Target, the enterobacterial ribosomal large subunit pseudouridine synthase C: MCGANPAGYLESPPMKTETPSVKIVAIAADEAGQRIDNFLRTQLKGVPKSMIYRILRKGEVRVNKKRIKPEYKLEAGDEVRIPPVRVAEREEEAVSPHLQKSGGVG

Starting design, a minibinder of 71 residues: PSKLDLAILKYKEIFDEVDRKYPETSLNMEWAREFDRRFADWLEDNGLLEEFGMPPMDLIDYVMGEAAERN

Predicted structure:
Amino acid sequence: MCGANPAGYLESPPMKTETPSVKIVAIAADEAGQRIDNFLRTQLKGVPKSMIYRILRKGEVRVNKKRIKPEYKLEAGDEVRIPPVRVAEREEEAVSPHLQKSGGVG
Amino acid sequence: PSKLDLAILKYKEIFDEVDRKYPETSLNMEWAREFDRRFADWLEDNGLLEEFGMPPMDLIDYVMGEAAERN
């Protein structure tokens, strides 16, 4: 089974692309000066504050590879490690982009 | 011991209990829903929503912030 054949080989089942991995976010100058807990709340919209404190308390969040407290203030150029997560906002039925495919082609 | 001190202790207790139930990491929304519900129920049962005059989620957020500042 050739799943990675870009030449259009038939019957290539796509691999599941949801491979959670560590994300490193570089802090821009306009993001500096805010607390890491507030920053995470903006990066992880829809995530309860209780969850933000969970990942901080368990040491899954790192700044420049170091464990930090929720009140740490970010500095420009900091690299924030966000733990591997499966965030699927599509729980609200992200319907196909061609919902009305009925003649989008002329 | 203040009502806030008791709330902080209960927060840590419920945190650990729910954390054992949902050992998967980080963004498990079931963890958050159960934690928030259990702690809100406890706050209401013990009169802290009335005492602080705050909605449940605001009081939870307040208590968690205070716990982080102290530890």
């Amino acid at each position: 089974m050739c799943g990675a054949n870009p030449a259009g080989y038939l019957e290539s089942p796509p691999m599941k692309t949801e491979t959670p991995s560590v994300k490193i976010v570089a802090i821009a100058a306009d993001e500096a000066g805010q607390r890491i807990d507030n920053f995470l709340r903006t990066q992880l919209k829809g995530v309860p504050k209780s969850m933000i404190y969970r990942i901080l308390r368990k040491g899954e969040v790192r700044v420049n590879k170091k464990r930090i407290k929720p009140e740490y203030k970010l500095e420009a150029g900091d690299e924030v490690r966000i733990p591997p997560v499966r965030v699927a906002e599509r729980e609200e039925e992200a319907v196909s982009p061609h919902l009305q495919k009925s003649g989008g082609v002329g | 011991p203040s009502k806030l001190d008791l709330a902080i202790l209960k927060y840590k207790e419920i945190f650990d209990e729910v954390d054992r139930k949902y050992p998967e990491t980080s963004l498990n929304m079931e963890w958050a829903r159960e934690f928030d519900r259990r702690f809100a129920d406890w706050l209401e049962d013990n009169g802290l929503l009335e005492e602080f005059g705050m909605p449940p989620m605001d009081l939870i957020d307040y208590v968690m912030g205070e716990a982080a500042e102290r530890n």

The site on the target centres on a helical stretch from Lys49 to Lys58, rich in positive charge. Beside it lie loops carrying Val47, Pro48, Glu60 and the run from Pro83 to Arg86. The binder approaches with helices 1, 2 and 4 and the loop joining the first two. Every structure and every conclusion about binding here is computed, not measured. Each step mutates the baseline, the best binder so far, and is compared with it.

## Step 1: F35T/D36L

F35T/D36L is predicted to make the design bind worse. In binder helix 2, Phe35 rests against the target's Ser50 and Asp36 hydrogen-bonds to it. Threonine offers less surface and leucine cannot make that side-chain bond, so either loss could matter. The variant cannot be placed reliably, and the baseline stays.

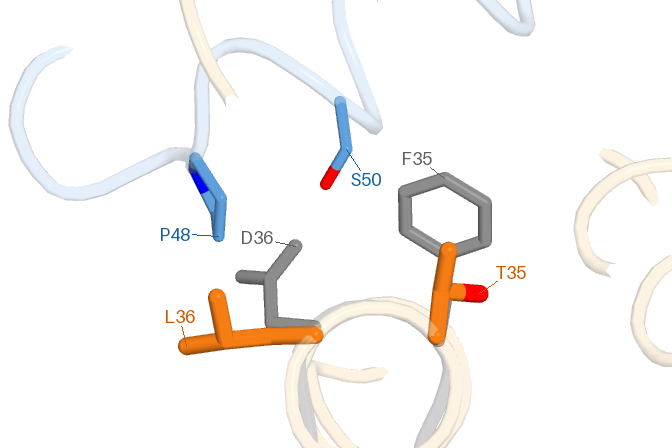
F35T/D36L laid onto the baseline pose near target Pro48 and Ser50, with old side chains gray, new ones orange and target residues blue. In every panel, a dashed line is a polar contact in that particular model; the text follows the consensus of the predictions, so the two can differ.

## Step 2: Y11D/D19Y

Modelled with the target, Y11D/D19Y is seemingly a much weaker binder, and it is dropped. In helix 1, Tyr11 only grazes the target's Tyr53 and Arg57, while Asp19 forms salt bridges with its Arg54 and Lys58. No dependable complex emerges, but losing the charge at position 19 is a plausible cause.

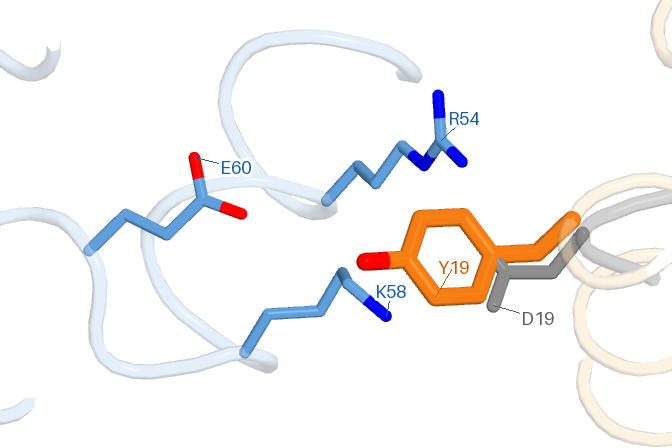
D19Y laid onto the baseline pose beside target Arg54, Lys58 and Glu60.

## Step 3: Y22D/A32F

All told, Y22D/A32F is expected to bind more weakly and is set aside. The binder's loop residue Tyr22 has a backbone hydrogen bond with target Arg54, and Ala32 in helix 2 sits against target Pro48. A phenyl ring may not fit where a methyl group did, although the variant's placement is too uncertain to tell.

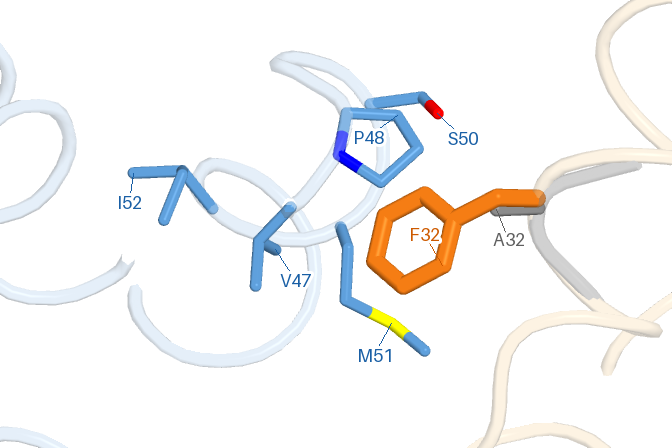
A32F laid onto the baseline pose near target Val47, Pro48, Ser50 and Met51.

## Step 4: M29I/E69D

With M29I/E69D, the modelled complex seems about as tightly bound, so the baseline stands. In helix 2, isoleucine keeps methionine's contact with target Pro48 and trades Val47 for Val87. In helix 4, aspartate preserves glutamate's salt bridge to target Arg35. Both mutations conserve the chemistry, and two added contacts elsewhere bring no clear benefit.

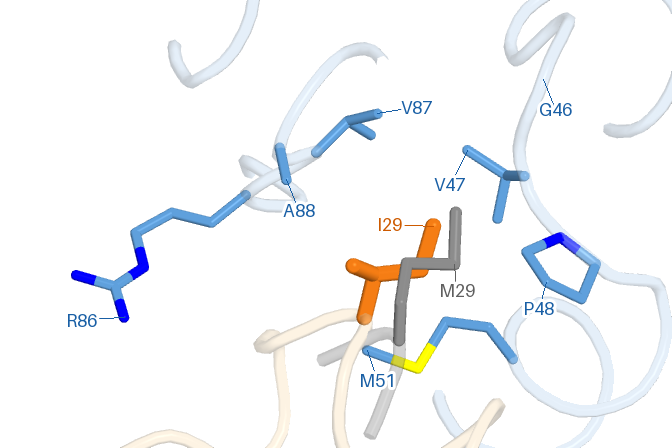
M29I beside target Val47, Pro48 and Val87.

## Step 5: F35H/E69Q

F35H/E69Q makes little difference to predicted binding and is not kept. His35 only brushes the target's Ser50, and neutral Gln69 gives up the salt bridge to its Arg35. That bridge appears dispensable, and histidine's flat ring may be an adequate substitute for phenylalanine's.

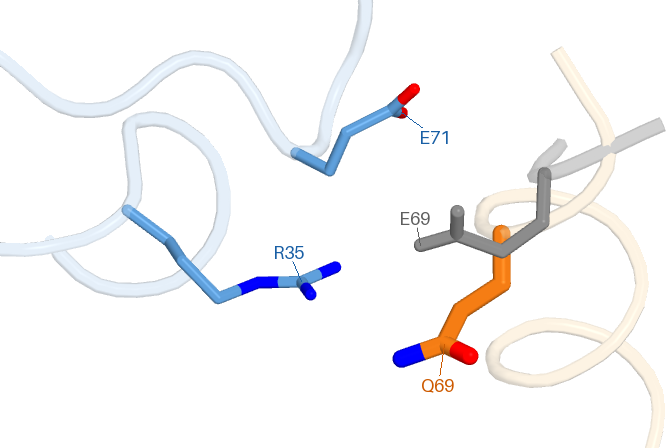
E69Q near target Arg35 and Glu71.

## Step 6: K12Y/T25M

The K12Y/T25M variant is seemingly a stronger binder in the model and becomes the baseline. In helix 1, Lys12 hardly reaches target Arg57, whereas tyrosine lies against it, replacing a like charge with a ring suited to arginine's flat end. In the loop, Met25 turns a glancing contact with target Glu60 into a steady one. The binder's Asp19 also settles against Lys58, while its Ser26 loses a hydrogen bond to Glu60. Either mutation, or both, could supply the gain.

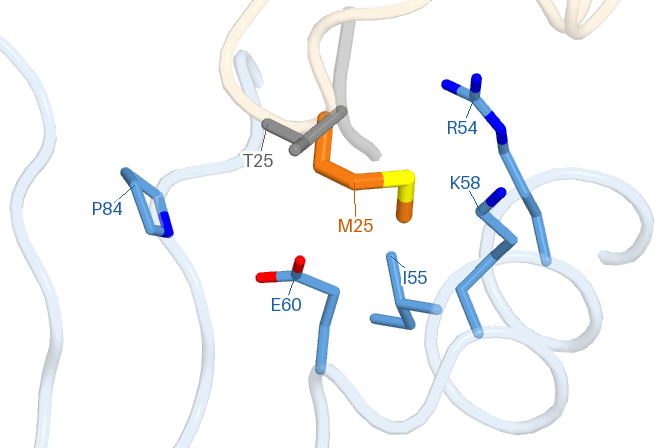
T25M among target Arg54, Lys58 and Glu60.

## Step 7: S26Y/F35Q

Overall, S26Y/F35Q is predicted to bind far more weakly and is discarded. Ser26 only skims target Arg86, and Phe35 covers target Ser50. The variant has no trustworthy placement. Tyrosine may crowd the loop, or flexible, polar glutamine may replace a ring less well than histidine did.

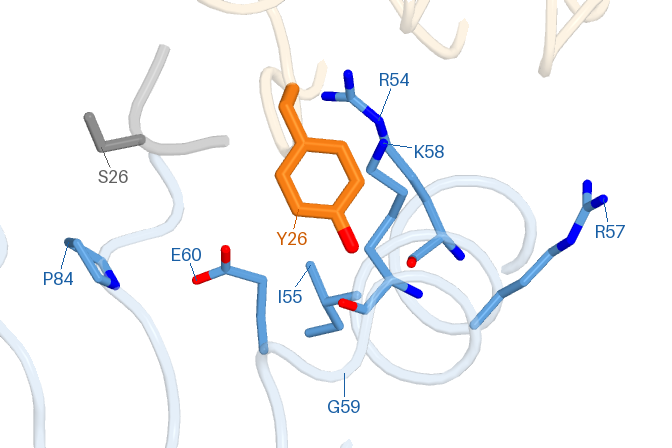
S26Y laid onto the baseline pose near target Arg54, Lys58, Glu60 and Pro84.

## Step 8: M25P/S26T

With M25P/S26T, the computed complex seems just as tightly bound, and the baseline is unchanged. Proline maintains the contact with target Glu60, suggesting that position 25 does not need methionine's length. Thr26 reaches target Pro84 and the binder's Met29 picks up target Val87, without an evident advantage.

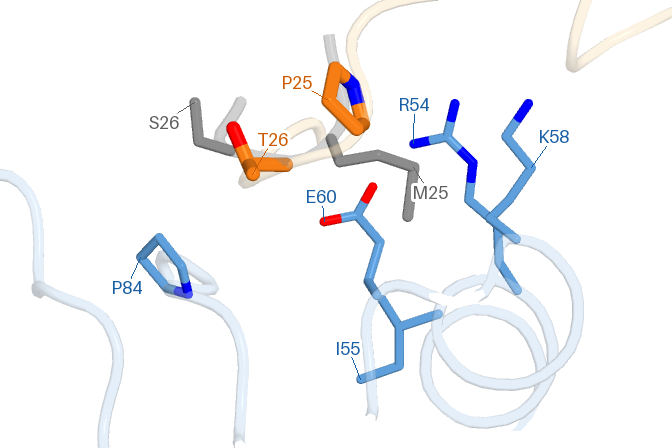
M25P/S26T beside target Glu60 and Pro84.

## Step 9: E24D/L27I

E24D/L27I improves predicted binding and is carried forward. Glu24 only grazes target Arg54, but the shorter Asp24 makes a backbone hydrogen bond with it and a salt bridge with target Arg86.

Leu27, which touched target Val85 at the start, has no lasting contact in the baseline. Ile27 nestles among the target's Leu44, Val47, Met51, Ile55, Pro83, Pro84 and Val85, and its backbone hydrogen-bonds to those of Pro84 and Arg86. Isoleucine is hydrophobic and favors an extended backbone, which may suit this pocket, though the two mutations cannot be credited separately.

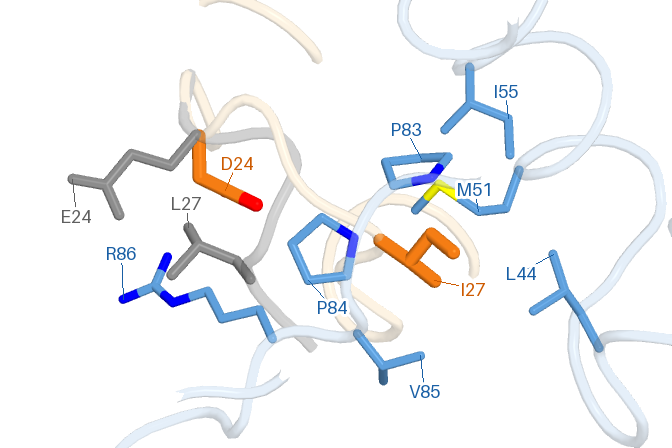
E24D/L27I, with the old binder laid onto the new pose, near target Met51, Ile55, Pro84, Val85 and Arg86.

## Step 10: Y12K/D19N

Modelled in complex, Y12K/D19N is seemingly a far weaker binder and is rejected. Restoring Lys12 loosens the contact with target Arg57. Asn19 resembles aspartate in shape but is uncharged, so salt bridges to the target's Arg54 and Lys58 give way to a hydrogen bond with Arg54. The binder's Ala32 also loses target Met51. As in step 2, charge at position 19 may be decisive.

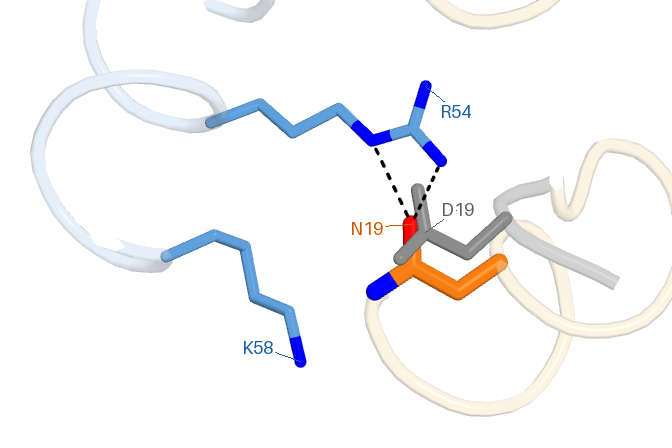
D19N beside target Arg54 and Lys58.

## Step 11: W31Y/M64H

All told, W31Y/M64H is expected to bind much more weakly, so the baseline remains. Trp31 in helix 2 spans the target's Ser50, Met51 and Arg54, and the smaller tyrosine loses Ser50. His64 in helix 4 keeps methionine's target partners, Lys49, Ser50 and Tyr53, but is more polar. Binder Ile27 slips from target Leu44 and Ile55. Poorer hydrophobic fit may outweigh the salt bridges gained by binder Asp61 and Glu69.

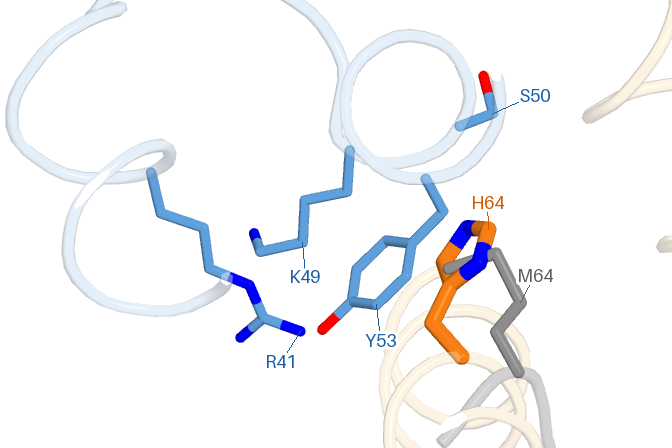
M64H beside target Lys49, Ser50 and Tyr53.

## Step 12: I27F/M64L

With I27F/M64L, the modelled complex seems more loosely bound, and the pair is dropped. Phe27 retains only target Pro84 and loses the backbone pairing, perhaps because its ring fits the pocket poorly. Leu64 holds the target's Ser50 and Tyr53 but not Lys49. The binder's Asp24 also loses its bridge to Arg86, although its Glu69 gains one to Arg35.

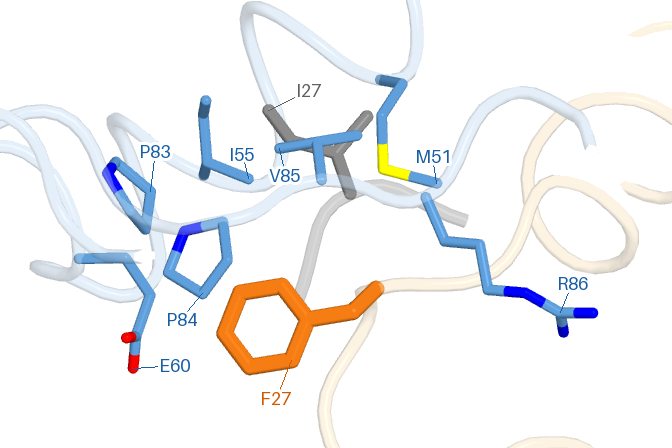
I27F near target Met51, Ile55, Pro84 and Val85.

## Step 13: A32G/N71R

A32G/N71R weakens predicted binding and is not adopted. Ala32 fits against the target's Pro48 and Met51, while glycine makes only faint contact with Pro48 and Ser50 and tends to destabilize helices. At the binder's C-terminus, Arg71 preserves the backbone hydrogen bond with target Lys69. The missing methyl group is the likelier cause, though the added positive charge could contribute.

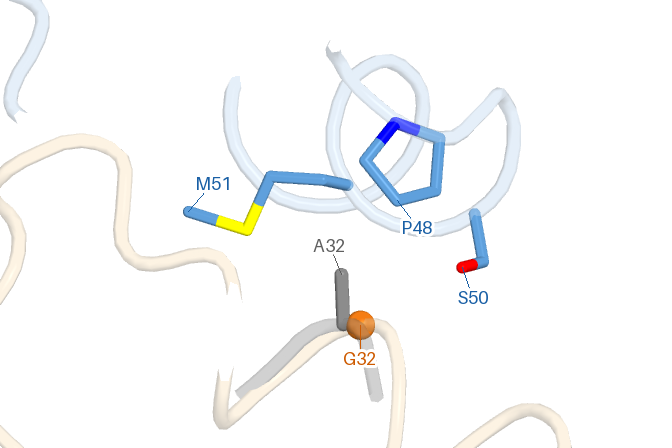
A32G beside target Pro48, Ser50 and Met51.

## Step 14: A32L/F35K

The A32L/F35K variant is seemingly a much weaker binder in the model and is discarded. It finds no convincing position on the target. Leucine may overfill alanine's space by target Pro48 and Met51, and lysine exchanges the ring at target Ser50 for a positive charge facing an already basic helix.

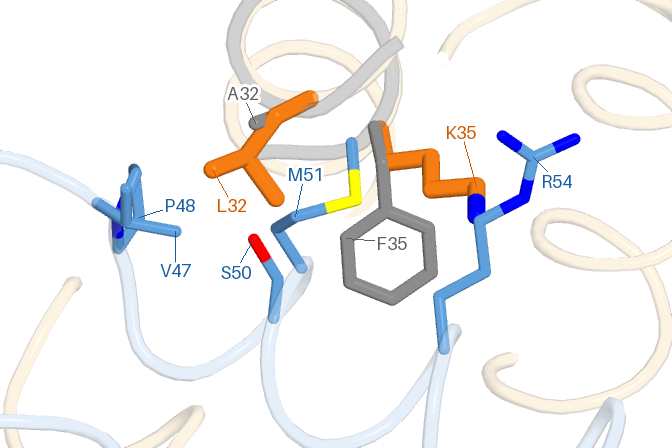
A32L/F35K laid onto the baseline pose near target Pro48, Ser50, Met51 and Arg54.

## Step 15: I27Y/D61T

Taken together, I27Y/D61T is predicted to bind about as well as the baseline, which stays. Thr61 in helix 4 touches target Lys49 as aspartate did. Tyr27, however, has no stable target contact, and binder Asp24 loses its bonds to Arg54 and Arg86. The binder's Met25 now meets target Arg54, and its Asn28 and Met29 meet target Met51, which its Trp31 releases. This rearrangement may compensate, but the contacts do not fully explain the result.

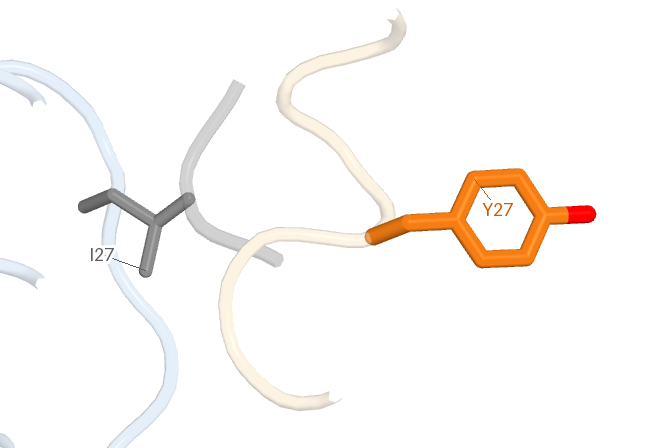
I27Y, with the old binder laid onto the new pose and no target residue close enough to draw.

## Step 16: S26A/G65E

With S26A/G65E, the computed complex seems more tightly bound, and it becomes the baseline. Ala26 keeps the contact that serine now makes with target Pro84. In helix 4, Gly65 scarcely touches target Tyr53, whereas glutamate lies along target Lys49 and forms a salt bridge with it. Glutamate also suits a helix better than glycine. These are plausible sources of the gain, although neither mutation is tested alone.

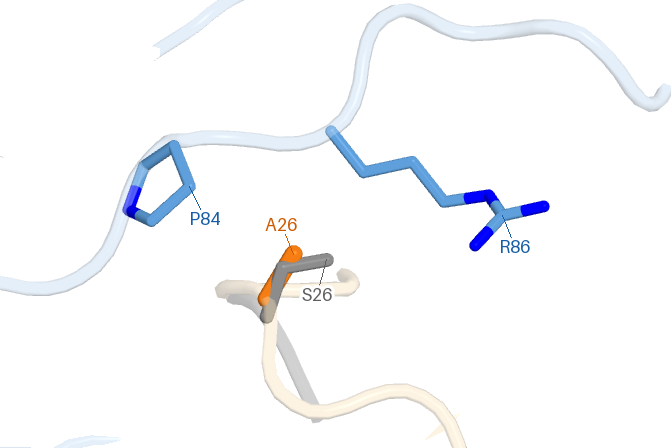
S26A beside target Pro84 and Arg86.

## Step 17: Y12G/E30D

Y12G/E30D is predicted to make the design bind worse and is set aside. Glycine gives up nearly all of tyrosine's contact with target Arg57. Position 30 in helix 2 has no persistent target partner as either acid. This points to the lost ring, though both new residues could also weaken their helices.

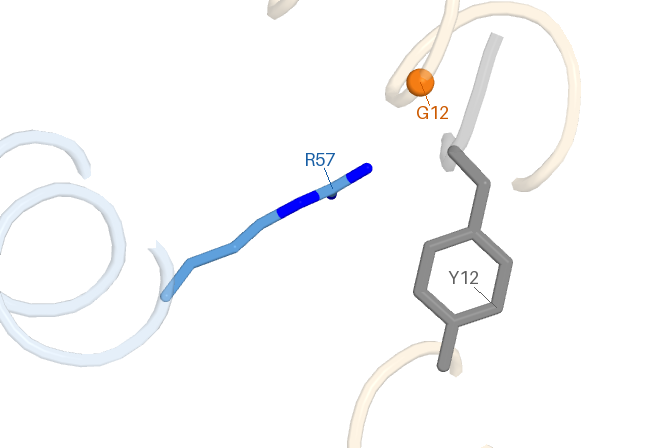
Y12G beside target Arg57.

## Step 18: D19Q/I27E

Modelled with the target, D19Q/I27E is seemingly a far weaker binder and is rejected. No reliable complex forms. Gln19 lacks the charge that pairs with the target's Arg54 and Lys58, and Glu27 brings a charge to the position that fills the hydrophobic pocket. Either could be costly.

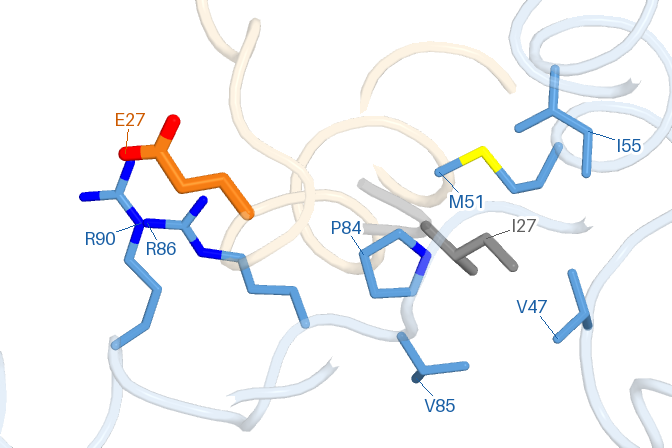
I27E laid onto the baseline pose among target Val47, Met51, Ile55 and Val85.

## Step 19: Y22R/D24E

All told, Y22R/D24E is expected to bind more weakly and is not kept. Both loop positions retain their backbone hydrogen bonds with target Arg54, but Glu24 loses the salt bridge to target Arg86, and binder Asn71 releases target Lys69. The longer acid may be poorly placed, and Arg22 adds positive charge near a basic surface.

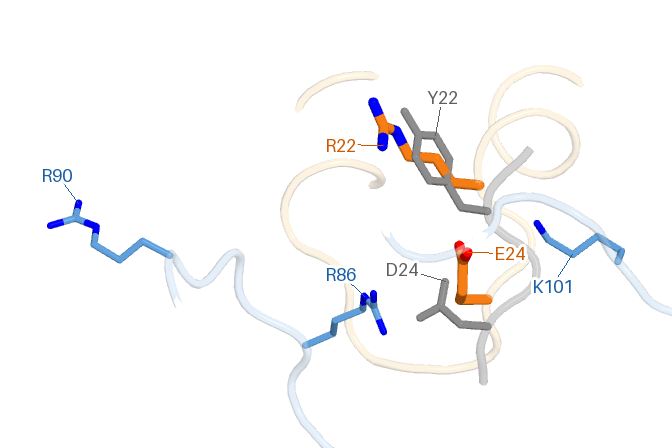
Y22R/D24E near target Arg86, Arg90 and Lys101.

## What the target wants

The best design comes from step 16 and carries K12Y/E24D/T25M/S26A/L27I/G65E. It is predicted to bind far better than the starting design, with a confidently modelled interface.

Final sequence: PSKLDLAILKYYEIFDEVDRKYPDMAINMEWAREFDRRFADWLEDNGLLEEFGMPPMDLIDYVMEEAAERN

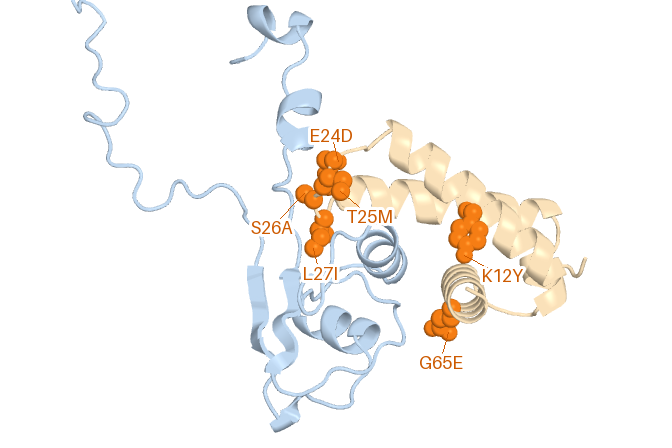
The final complex, with the target pale blue, the binder pale orange and side chains that differ from the start as orange spheres.

The predictions favor acidic binder residues facing the target's positive charges: Asp19 at Arg54 and Lys58, Asp24 at Arg86, and Glu65 at Lys49. Every variant that neutralizes position 19 fares far worse, whereas the charge at position 69 appears optional.

They also favor well-fitted nonpolar and aromatic surfaces. The binder's Tyr12 and Phe15 cover target Arg57, while its Trp31, Phe35 and Met64 surround target Ser50, to which its Asp36 hydrogen-bonds. Ile27 fills the pocket around target Met51, Ile55 and Val85, although one rearranged variant does as well without it. Position 32 seems to need alanine's size, position 26 a small residue, and position 35 a ring. Positions 25, 29 and 61 tolerate the alternatives tried.

Since all mutations come in pairs, these preferences are inferences. The models argue against removing the acid at 19, adding bulk at 26 or 32, putting glycine at 12 or 32, replacing Trp31 or Met64, introducing charge at 27, and presenting further positive charge to this basic site.